# Substitutions in a minibinder against a glycosyltransferase domain

The target was a glycosyltransferase subfamily 4-like N-terminal domain-containing protein from the Parcubacteria group.

Target sequence: MKIAIFHDYFRVMGGAEKLVLIMAKNLNADIVTSEINPEILKDEEFKDINIIPLGKLSKFSHLLPNICMKRFSKCDFSNKYKLFIFSGNFSIYAAEKHKPNIWYCHTPLRGLYDLKNEK

Starting binder sequence: QFAFFRIILDLFDDDDEEVKKEFEEMYKEVRERVRKLGDDPEKKEKVVVDALIEFAKKALKKIEEEEEKKKKN

In silico complex, binder last:
């Protein structure tokens, strides 16, 4: 695979998760994610997609941001892919080690692009 | 509303002005298409994702072309 898509987590199949699958299929990309609910892997939509979880499914959702930030900050796939796509607000913590990259932010982050557009 | 679409590129190093310019052109085109769509967030998000897919394909092609040039040296 030449492209990896880093998505925060796959706990349920929401709108963002469906879009990540569309991107992965169209780009022939692998998916790297903090955690994945094993019940989701039974879905036929994942059949031909390589998904790499960074850790086990968390029991307590209020800890999820800290767990995601730590996992993405520590992982290193820089030698396995040529282009990285980040989906979501926590996967971006991998950006320092994974270049070149594109960040698709479902929710705008203050202090970067929004501040430039306000001027 | 443009709240569902933000891209921050870290594709550019000092030598990739062409890729940076292609991104800026894509971004302007997507912004205009999204503005012409009314209050339909699904249509807006589809436009954004389709453009992101196409841009990623172009970026990968350029990365591979640069690697090919380096191998010939």
């Amino acid at each position: 695979m030449k492209i990896a898509i880093f998505h925060d987590y796959f706990r349920v199949m929401g709108g963002a998760e469906k879009l990540v699958l569309i991107m992965a299929k169209n780009l022939n990309a692998d998916i790297v994610t903090s955690e994945i609910n094993p019940e989701i892997l039974k879905d036929e939509e994942f059949k031909d997609i390589n998904i790499i979880p960074l850790g086990k499914l968390s029991k307590f959702s209020h800890l999820l941001p800290n767990i995601c930030m730590k996992r993405f900050s520590k992982c290193d796939f820089s030698n396995k892919y040529k282009l990285f796509i980040f989906s979501g607000n926590f996967s971006i913590y991998a950006a320092e080690k994974h270049k070149p990259n594109i960040w698709y932010c479902h929710t705008p982050l203050r202090g970067l692009y929004d501040l430039k557009n306000e001027k | 509303q443009f709240a569902f679409f933000r891209i921050i590129l870290d594709l550019f190093d000092d030598d990739d002005e062409e890729v940076k310019k292609e991104f800026e052109e894509m971004y302007k085109e997507v912004r205009e298409r999204v503005r012409k769509l009314g209050d339909d967030p699904e249509k807006k998000e589809k436009v954004v994702v389709d453009a992101l897919i196409e841009f990623a394909k172009k970026a990968l092609k350029k990365i591979e072309e640069e690697e090919e040039k380096k191998k010939k040296n």

All structures here were computer models, and every effect on binding was predicted from them rather than measured.

## Step 1: A3Q/R6W/A56Y/K57V

The first step made A3->Q/R6->W/A56->Y/K57->V. Binder A3 had rested on target P108, R6 had formed a backbone hydrogen bond with target C105, and A56 and K57 had lain against target L27.

The variant was predicted to bind far more weakly and could not be placed reliably. Tyrosine may have crowded the space alanine occupied, though any of the substitutions could have contributed.

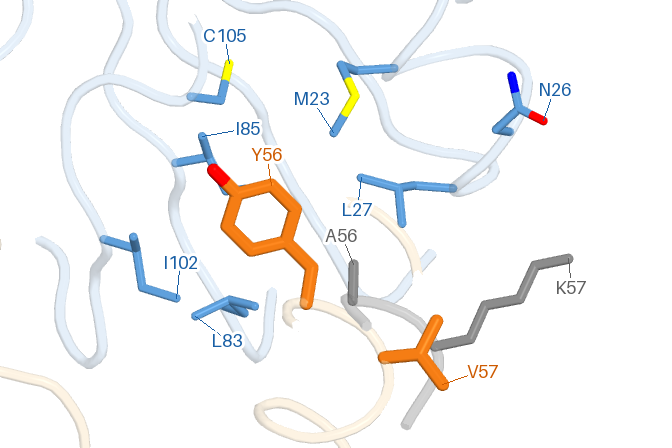
A56->Y/K57->V near target M23, L27 and I85, with old side chains gray, new ones orange and target residues blue. Throughout, dashed lines are the polar contacts of just the one model drawn; the text counts only contacts that most of the models share.

## Step 2: R6K/I8T/E66N

Next came R6->K/I8->T/E66->N. Beside R6 on the binder's strand, I8 had packed on target W103 and paired with its backbone. E66 had no lasting target contact.

Predicted binding was essentially unchanged, so the starting design remained the incumbent. K6 took over the contacts with W103, while T8 only grazed target N101 and I102, suggesting that the strand had slipped in register.

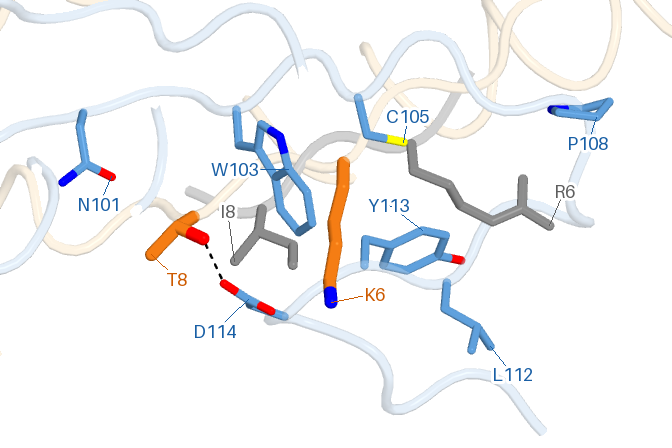
R6->K/I8->T with target N101, W103 and C105.

## Step 3: F4E/R6K

In F4->E/R6->K, the binder's F4 had only brushed target Y104, C105 and H106, and R6 had paired with C105.

The prediction hardly moved, and the incumbent stayed. E4 remained peripheral, while K6 kept the C105 bond and leaned on target Y113. Backbone pairing does not require a particular side chain, which probably explains the tolerance.

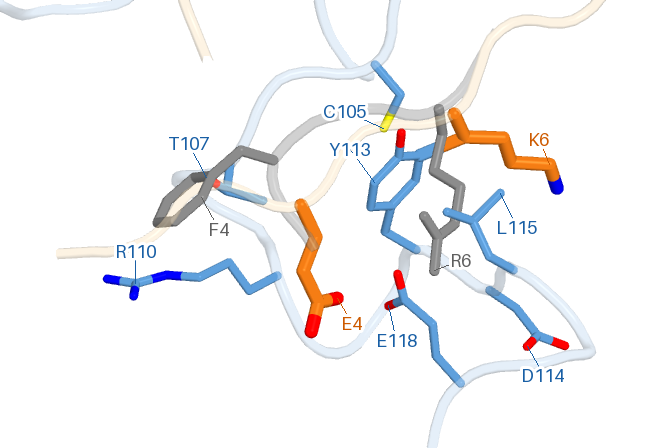
F4->E/R6->K with target C105, T107 and Y113.

## Step 4: D10Q/F12E/R31K/D50K

This step made D10->Q/F12->E/R31->K/D50->K. Binder D10 had formed a salt bridge with target K99 and a backbone bond with N101. The others had no persistent target contacts.

The variant was predicted to bind more tightly and became the incumbent. Q10 lost the salt bridge but kept the backbone pairing and added a hydrogen bond to N101, while E12 lay loosely by K99 and P100. The amide may have suited this strand end, though its effect was not isolated.

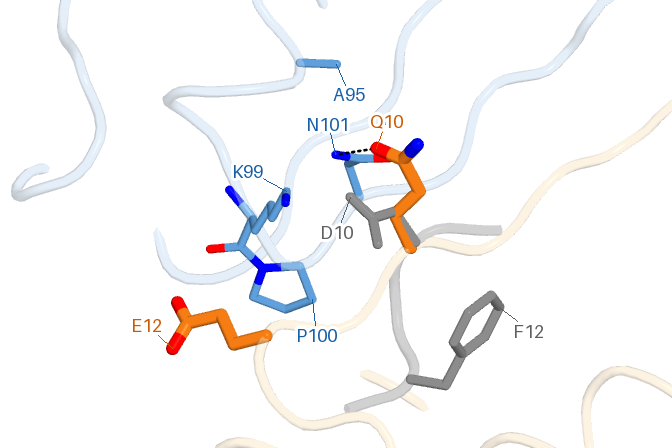
D10->Q/F12->E with target K99, P100 and N101.

## Step 5: L11F/L52F/A56K/E67S

The substitutions were L11->F/L52->F/A56->K/E67->S. Binder L11 had skimmed target P100, L52 had packed on Y104, A56 had sat on L27, and E67 had made a salt bridge with K82.

The design came out far behind in the prediction, with no dependable binding mode. Extra bulk on the helix face, a charge against leucine and the removed salt bridge were all plausible causes.

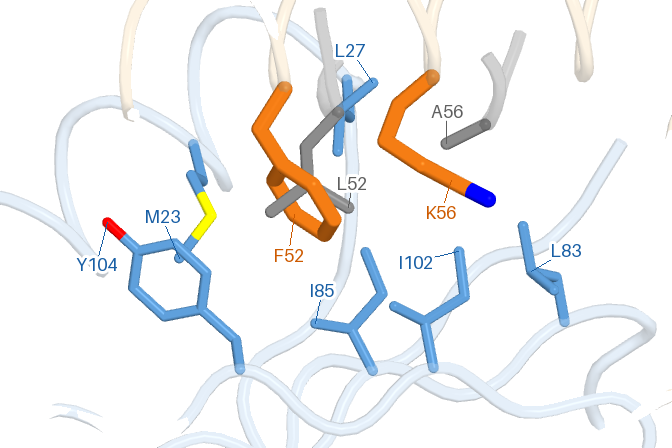
L52->F/A56->K with target M23, L27, I102 and Y104.

## Step 6: L9D/E45H/A56R/K57R

Then came L9->D/E45->H/A56->R/K57->R. Binder L9 had lightly touched target N101 and I102, E45 had packed on L19, and A56 and K57 had covered L27.

The set was predicted to diminish binding sharply, and the complex was poorly defined. Arginine may have been too large for position 56, and aspartate, a poor strand former, may have unsettled the strand.

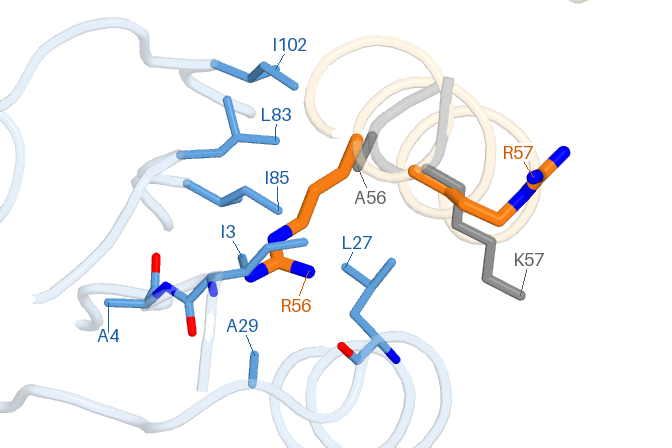
A56->R/K57->R laid onto the earlier design's pose, with target L27, L83 and I85.

## Step 7: R6Q/E45L/A56I

R6->Q/E45->L/A56->I changed the binder residues contacting target C105, L19 and L27, respectively.

The variant was predicted to bind more weakly and was dropped. Q6 kept the backbone bond, L45 left L19 and just reached target Y104, and I56 packed on L27 and I85. Even a hydrophobic side chain may have been too large at 56, although the lost L19 contact offered another explanation.

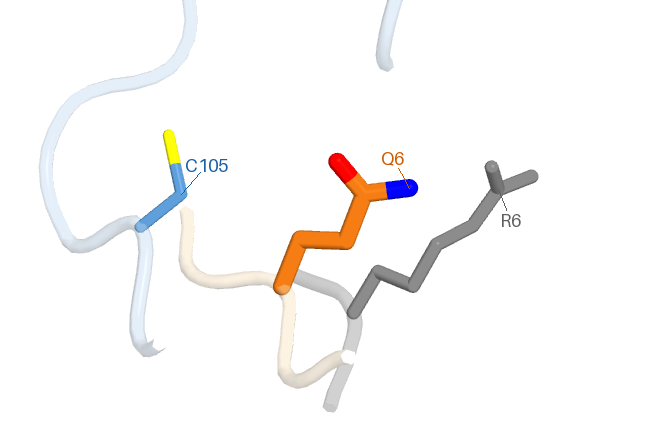
R6->Q with target C105.

## Step 8: A3F/F4E

A3->F/F4->E altered the binder's N-terminal loop. In the incumbent, A3 had only grazed target P108, and F4 had hovered by C105, H106 and T107.

The pair was predicted to boost binding and was carried forward. F3 lightly touched target Y104 and T107, while E4 paired with the T107 backbone, apparently extending the strand pairing. F4->E had brought no gain in step 3, so it may have needed F3 or the intervening changes.

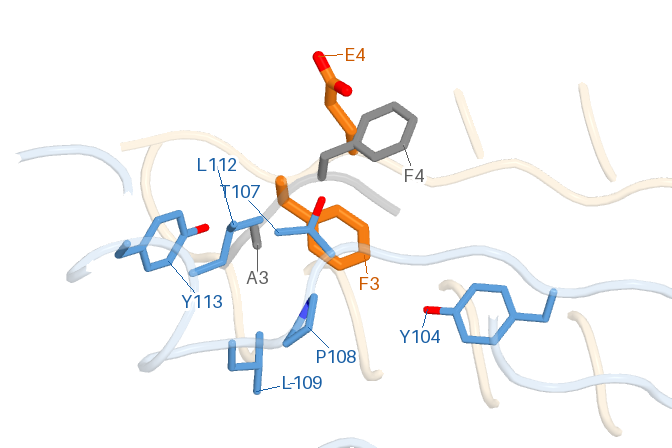
A3->F/F4->E with target Y104, T107 and P108.

## Step 9: R6K/E45A/K46L/K61A

Next was R6->K/E45->A/K46->L/K61->A. Binder R6 had paired with target C105, and E45 had packed on L19 and L109 while hydrogen-bonding to Y104. Neither lysine had engaged the target consistently.

This design came out ahead in the prediction and became the incumbent. K6 kept its pairing, A45 made only light contacts, and L46 packed on target L115 and E118. Binder F2 gained a backbone bond to target T107, and F3 settled on H106. Removing a carboxylate from among leucines may have helped, as may the firmer loop.

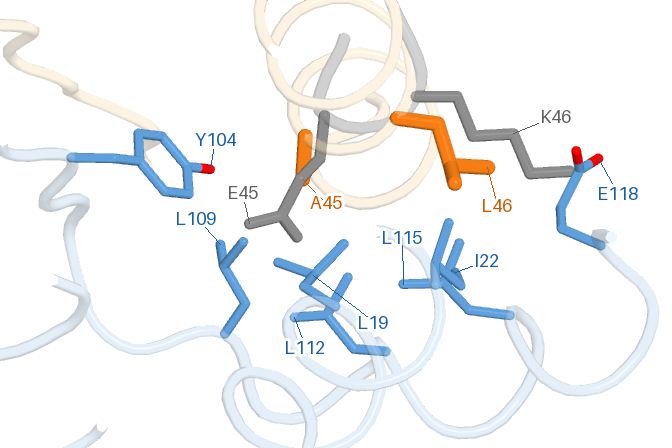
E45->A/K46->L with target L19, Y104, L109 and L115.

## Step 10: I7M/I63L

In I7->M/I63->L, binder I7 had made glancing contact with target I102, W103 and Y104, and I63 had packed on L83 and P100.

The variant came out level in the prediction and was not kept. M7 reached onto Y104, but L63 retained only P100, and binder E67 stopped packing on target K82. Gains and losses may have cancelled.

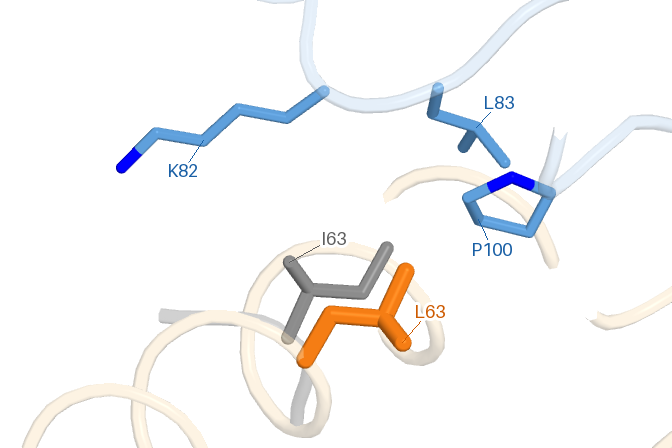
I63->L with target K82, L83 and P100.

## Step 11: E42T/V48F/I53W

E42->T/V48->F/I53->W changed the binder's second helix. E42 had lain on target L112, V48 on Y104, and I53 among I22, M23, N26 and L27.

Predicted binding fell steeply. T42 lost its contact, F48 stayed on Y104, and W53 no longer packed on M23. The binder's N-terminal loop also lost its T107 bonds and H106 packing. The large rings may have displaced the binder enough to loosen that loop.

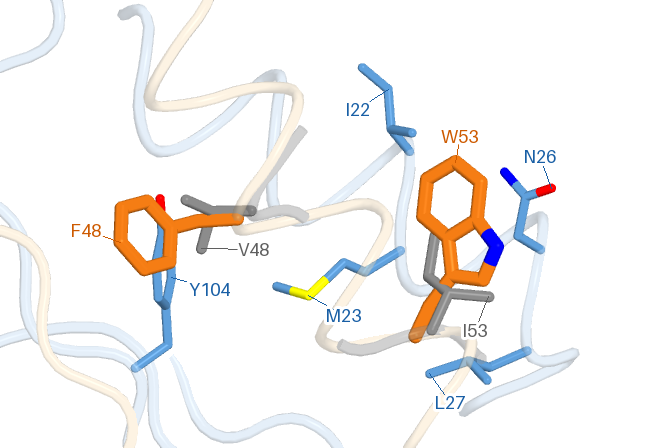
V48->F/I53->W with target I22, M23, L27 and Y104.

## Step 12: V47A/A59V

For V47->A/A59->V, binder V47 had no regular target partner, and A59 had just reached target L83.

Predicted binding stayed about the same, as did the incumbent. V59 packed on L83 while binder I63 lost that contact, so one hydrophobic side chain seemingly replaced another.

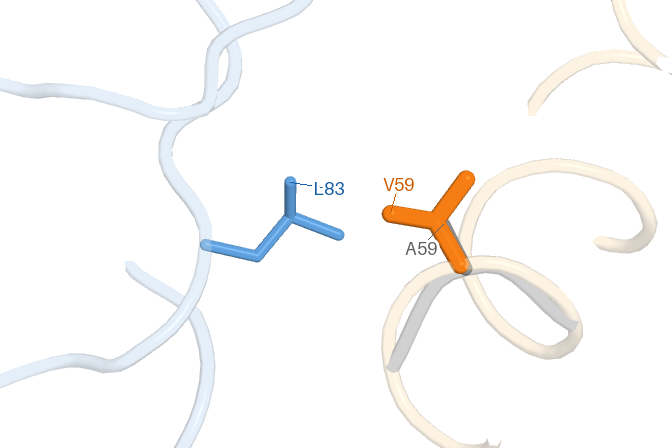
A59->V with target L83.

## Step 13: E4R/E42F

Before E4->R/E42->F, binder E4 had held target T107 through backbone bonds and packing, and E42 had rested on L112.

The prediction showed no real difference, and the pair was set aside. R4 preserved the T107 contacts despite the charge reversal, consistent with a backbone role. F42 moved to target G15 and L19, and binder F2 lost its T107 bond.

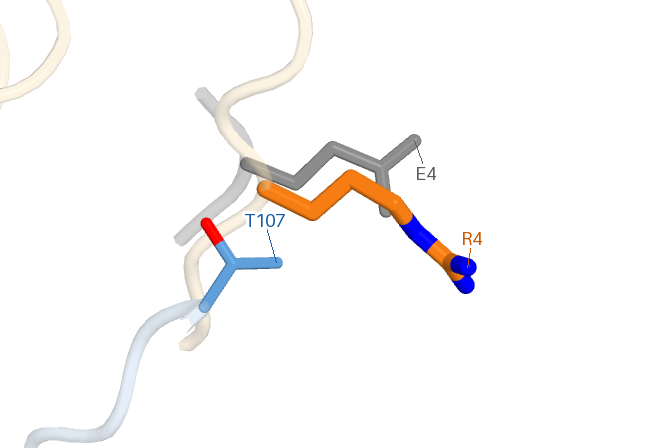
E4->R with target T107.

## Step 14: I7M/E24Q/I63L

In I7->M/E24->Q/I63->L, binder I7 had again lain loosely along the target strand and I63 on target L83 and P100. E24 had no stable target contact.

The variant tied with the incumbent in the prediction and was not adopted. As in step 10, M7 gained target Y104 and L63 lost L83. Q24 found no partner and appeared to matter little.

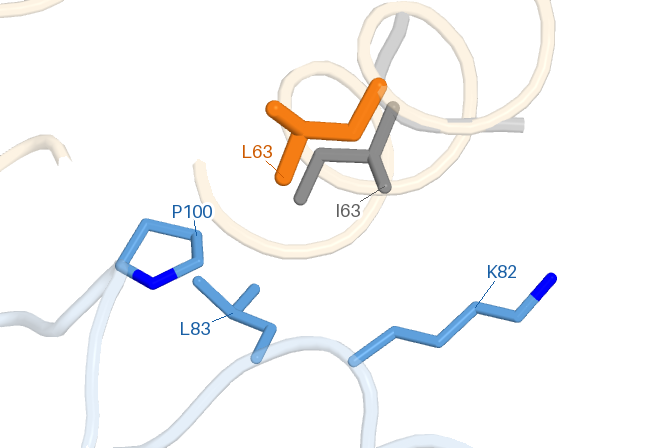
I63->L beside target K82, L83 and P100.

## Step 15: F2P/I7M/V48S

This step made F2->P/I7->M/V48->S. Binder F2 had made a backbone bond to target T107, I7 had skirted I102, W103 and Y104, and V48 had packed on Y104.

The design was predicted to bind more tightly and took over as incumbent. P2 kept the T107 bond, M7 packed on Y104, and S48 hydrogen-bonded to it. Binder F5 also settled on Y104, and A45 on target L109. Serine may have satisfied the tyrosine while leaving room around its ring, and proline may have stiffened the loop, but neither was tested alone.

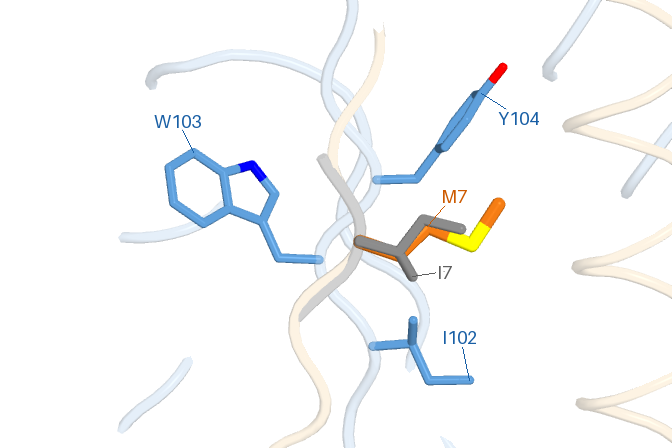
I7->M with target I102, W103 and Y104.

## Step 16: F5Q/L46I/S48D/E64L

The substitutions were F5->Q/L46->I/S48->D/E64->L. Binder F5 had packed on target Y104 and H106, L46 had by now only brushed L19 and I22, S48 had bonded to Y104, and E64 had formed salt bridges with K2 and K82.

The variant came out far behind in the prediction. Q5 made only faint contacts, I46 had no steady partner, D48 touched Y104 without the hydrogen bond, and L64 packed on K2 without salt bridges. The binder's N-terminal loop also lost contacts with target H106 and T107. These losses probably compounded.

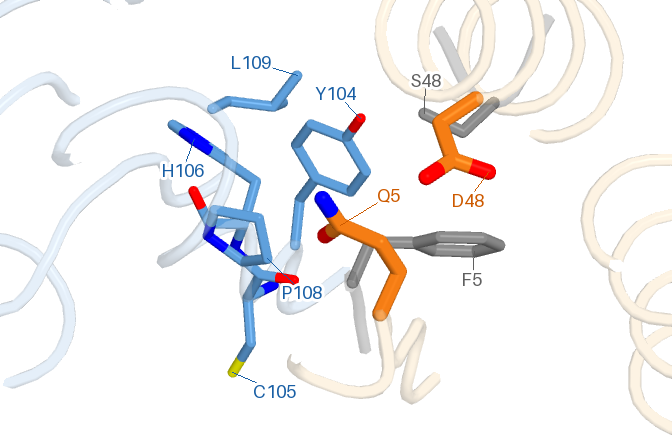
F5->Q/S48->D with target Y104, H106 and L109.

## Step 17: E4K/Q10N

In E4->K/Q10->N, binder E4 had paired with target T107, while Q10 had hydrogen-bonded to N101 and packed on K99.

Binding was predicted to be much the same, and the incumbent stood. K4 kept the backbone bonds. N10 kept its hydrogen bonds and packed on N101 instead of K99, suggesting that either amide served.

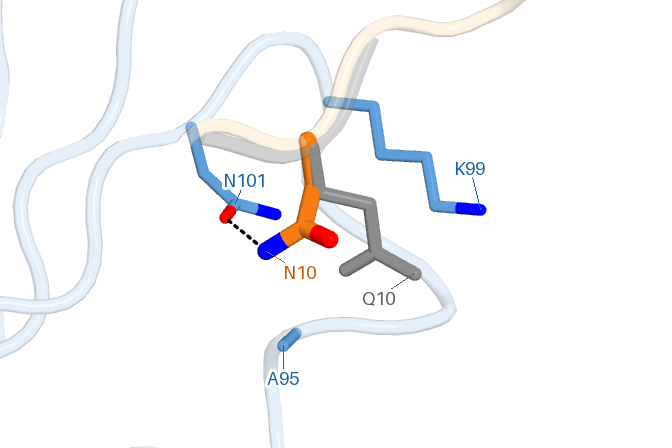
Q10->N with target K99 and N101.

## What the target wants from a binder

The best design came from step 15, incorporated steps 4, 8 and 9, and was predicted to bind far more tightly than the starting design.

Final binder sequence: QPFEFKMILQLEDDDDEEVKKEFEEMYKEVKERVRKLGDDPEKKALVSVKALIEFAKKALAKIEEEEEKKKKN

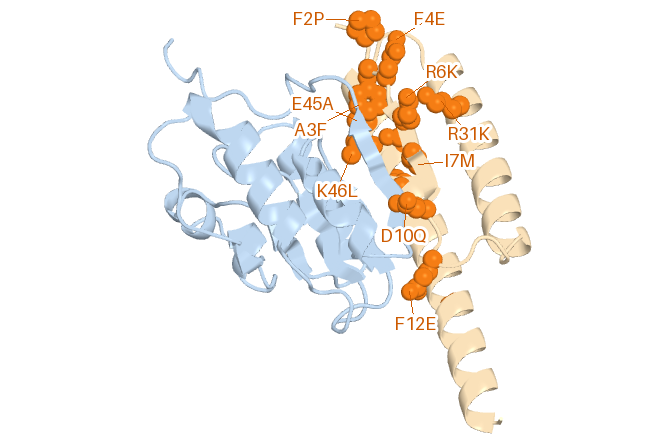
The whole final complex, with the target pale blue, the binder pale orange and side chains differing from the start as orange spheres.

The predictions favored an extended binder segment pairing through positions 4, 6, 8 and 10 with target T107, C105, W103 and N101. Position 4 tolerated either charge, 6 took arginine or lysine, and 10 suited an amide. Target Y104 was best surrounded by the binder's hydrophobic F5, M7, V49 and L52, with a small hydroxyl at 48, while F3 covered target H106.

On the binder's helix, the models favored alanine at 45 by target L19 and L109, aliphatic side chains at 53 against M23 and L27 and at 60 and 63 near K82, and alanine at 56. Glutamates at 64 and 67 complemented target K2 and K82.

The predictions argued against enlarging position 56, placing aromatic rings at 48, 52 or 53, and giving up F5 or those glutamates. Each warning came from combined substitutions, with the most consistent evidence at 56, where every replacement belonged to a design predicted to bind more weakly.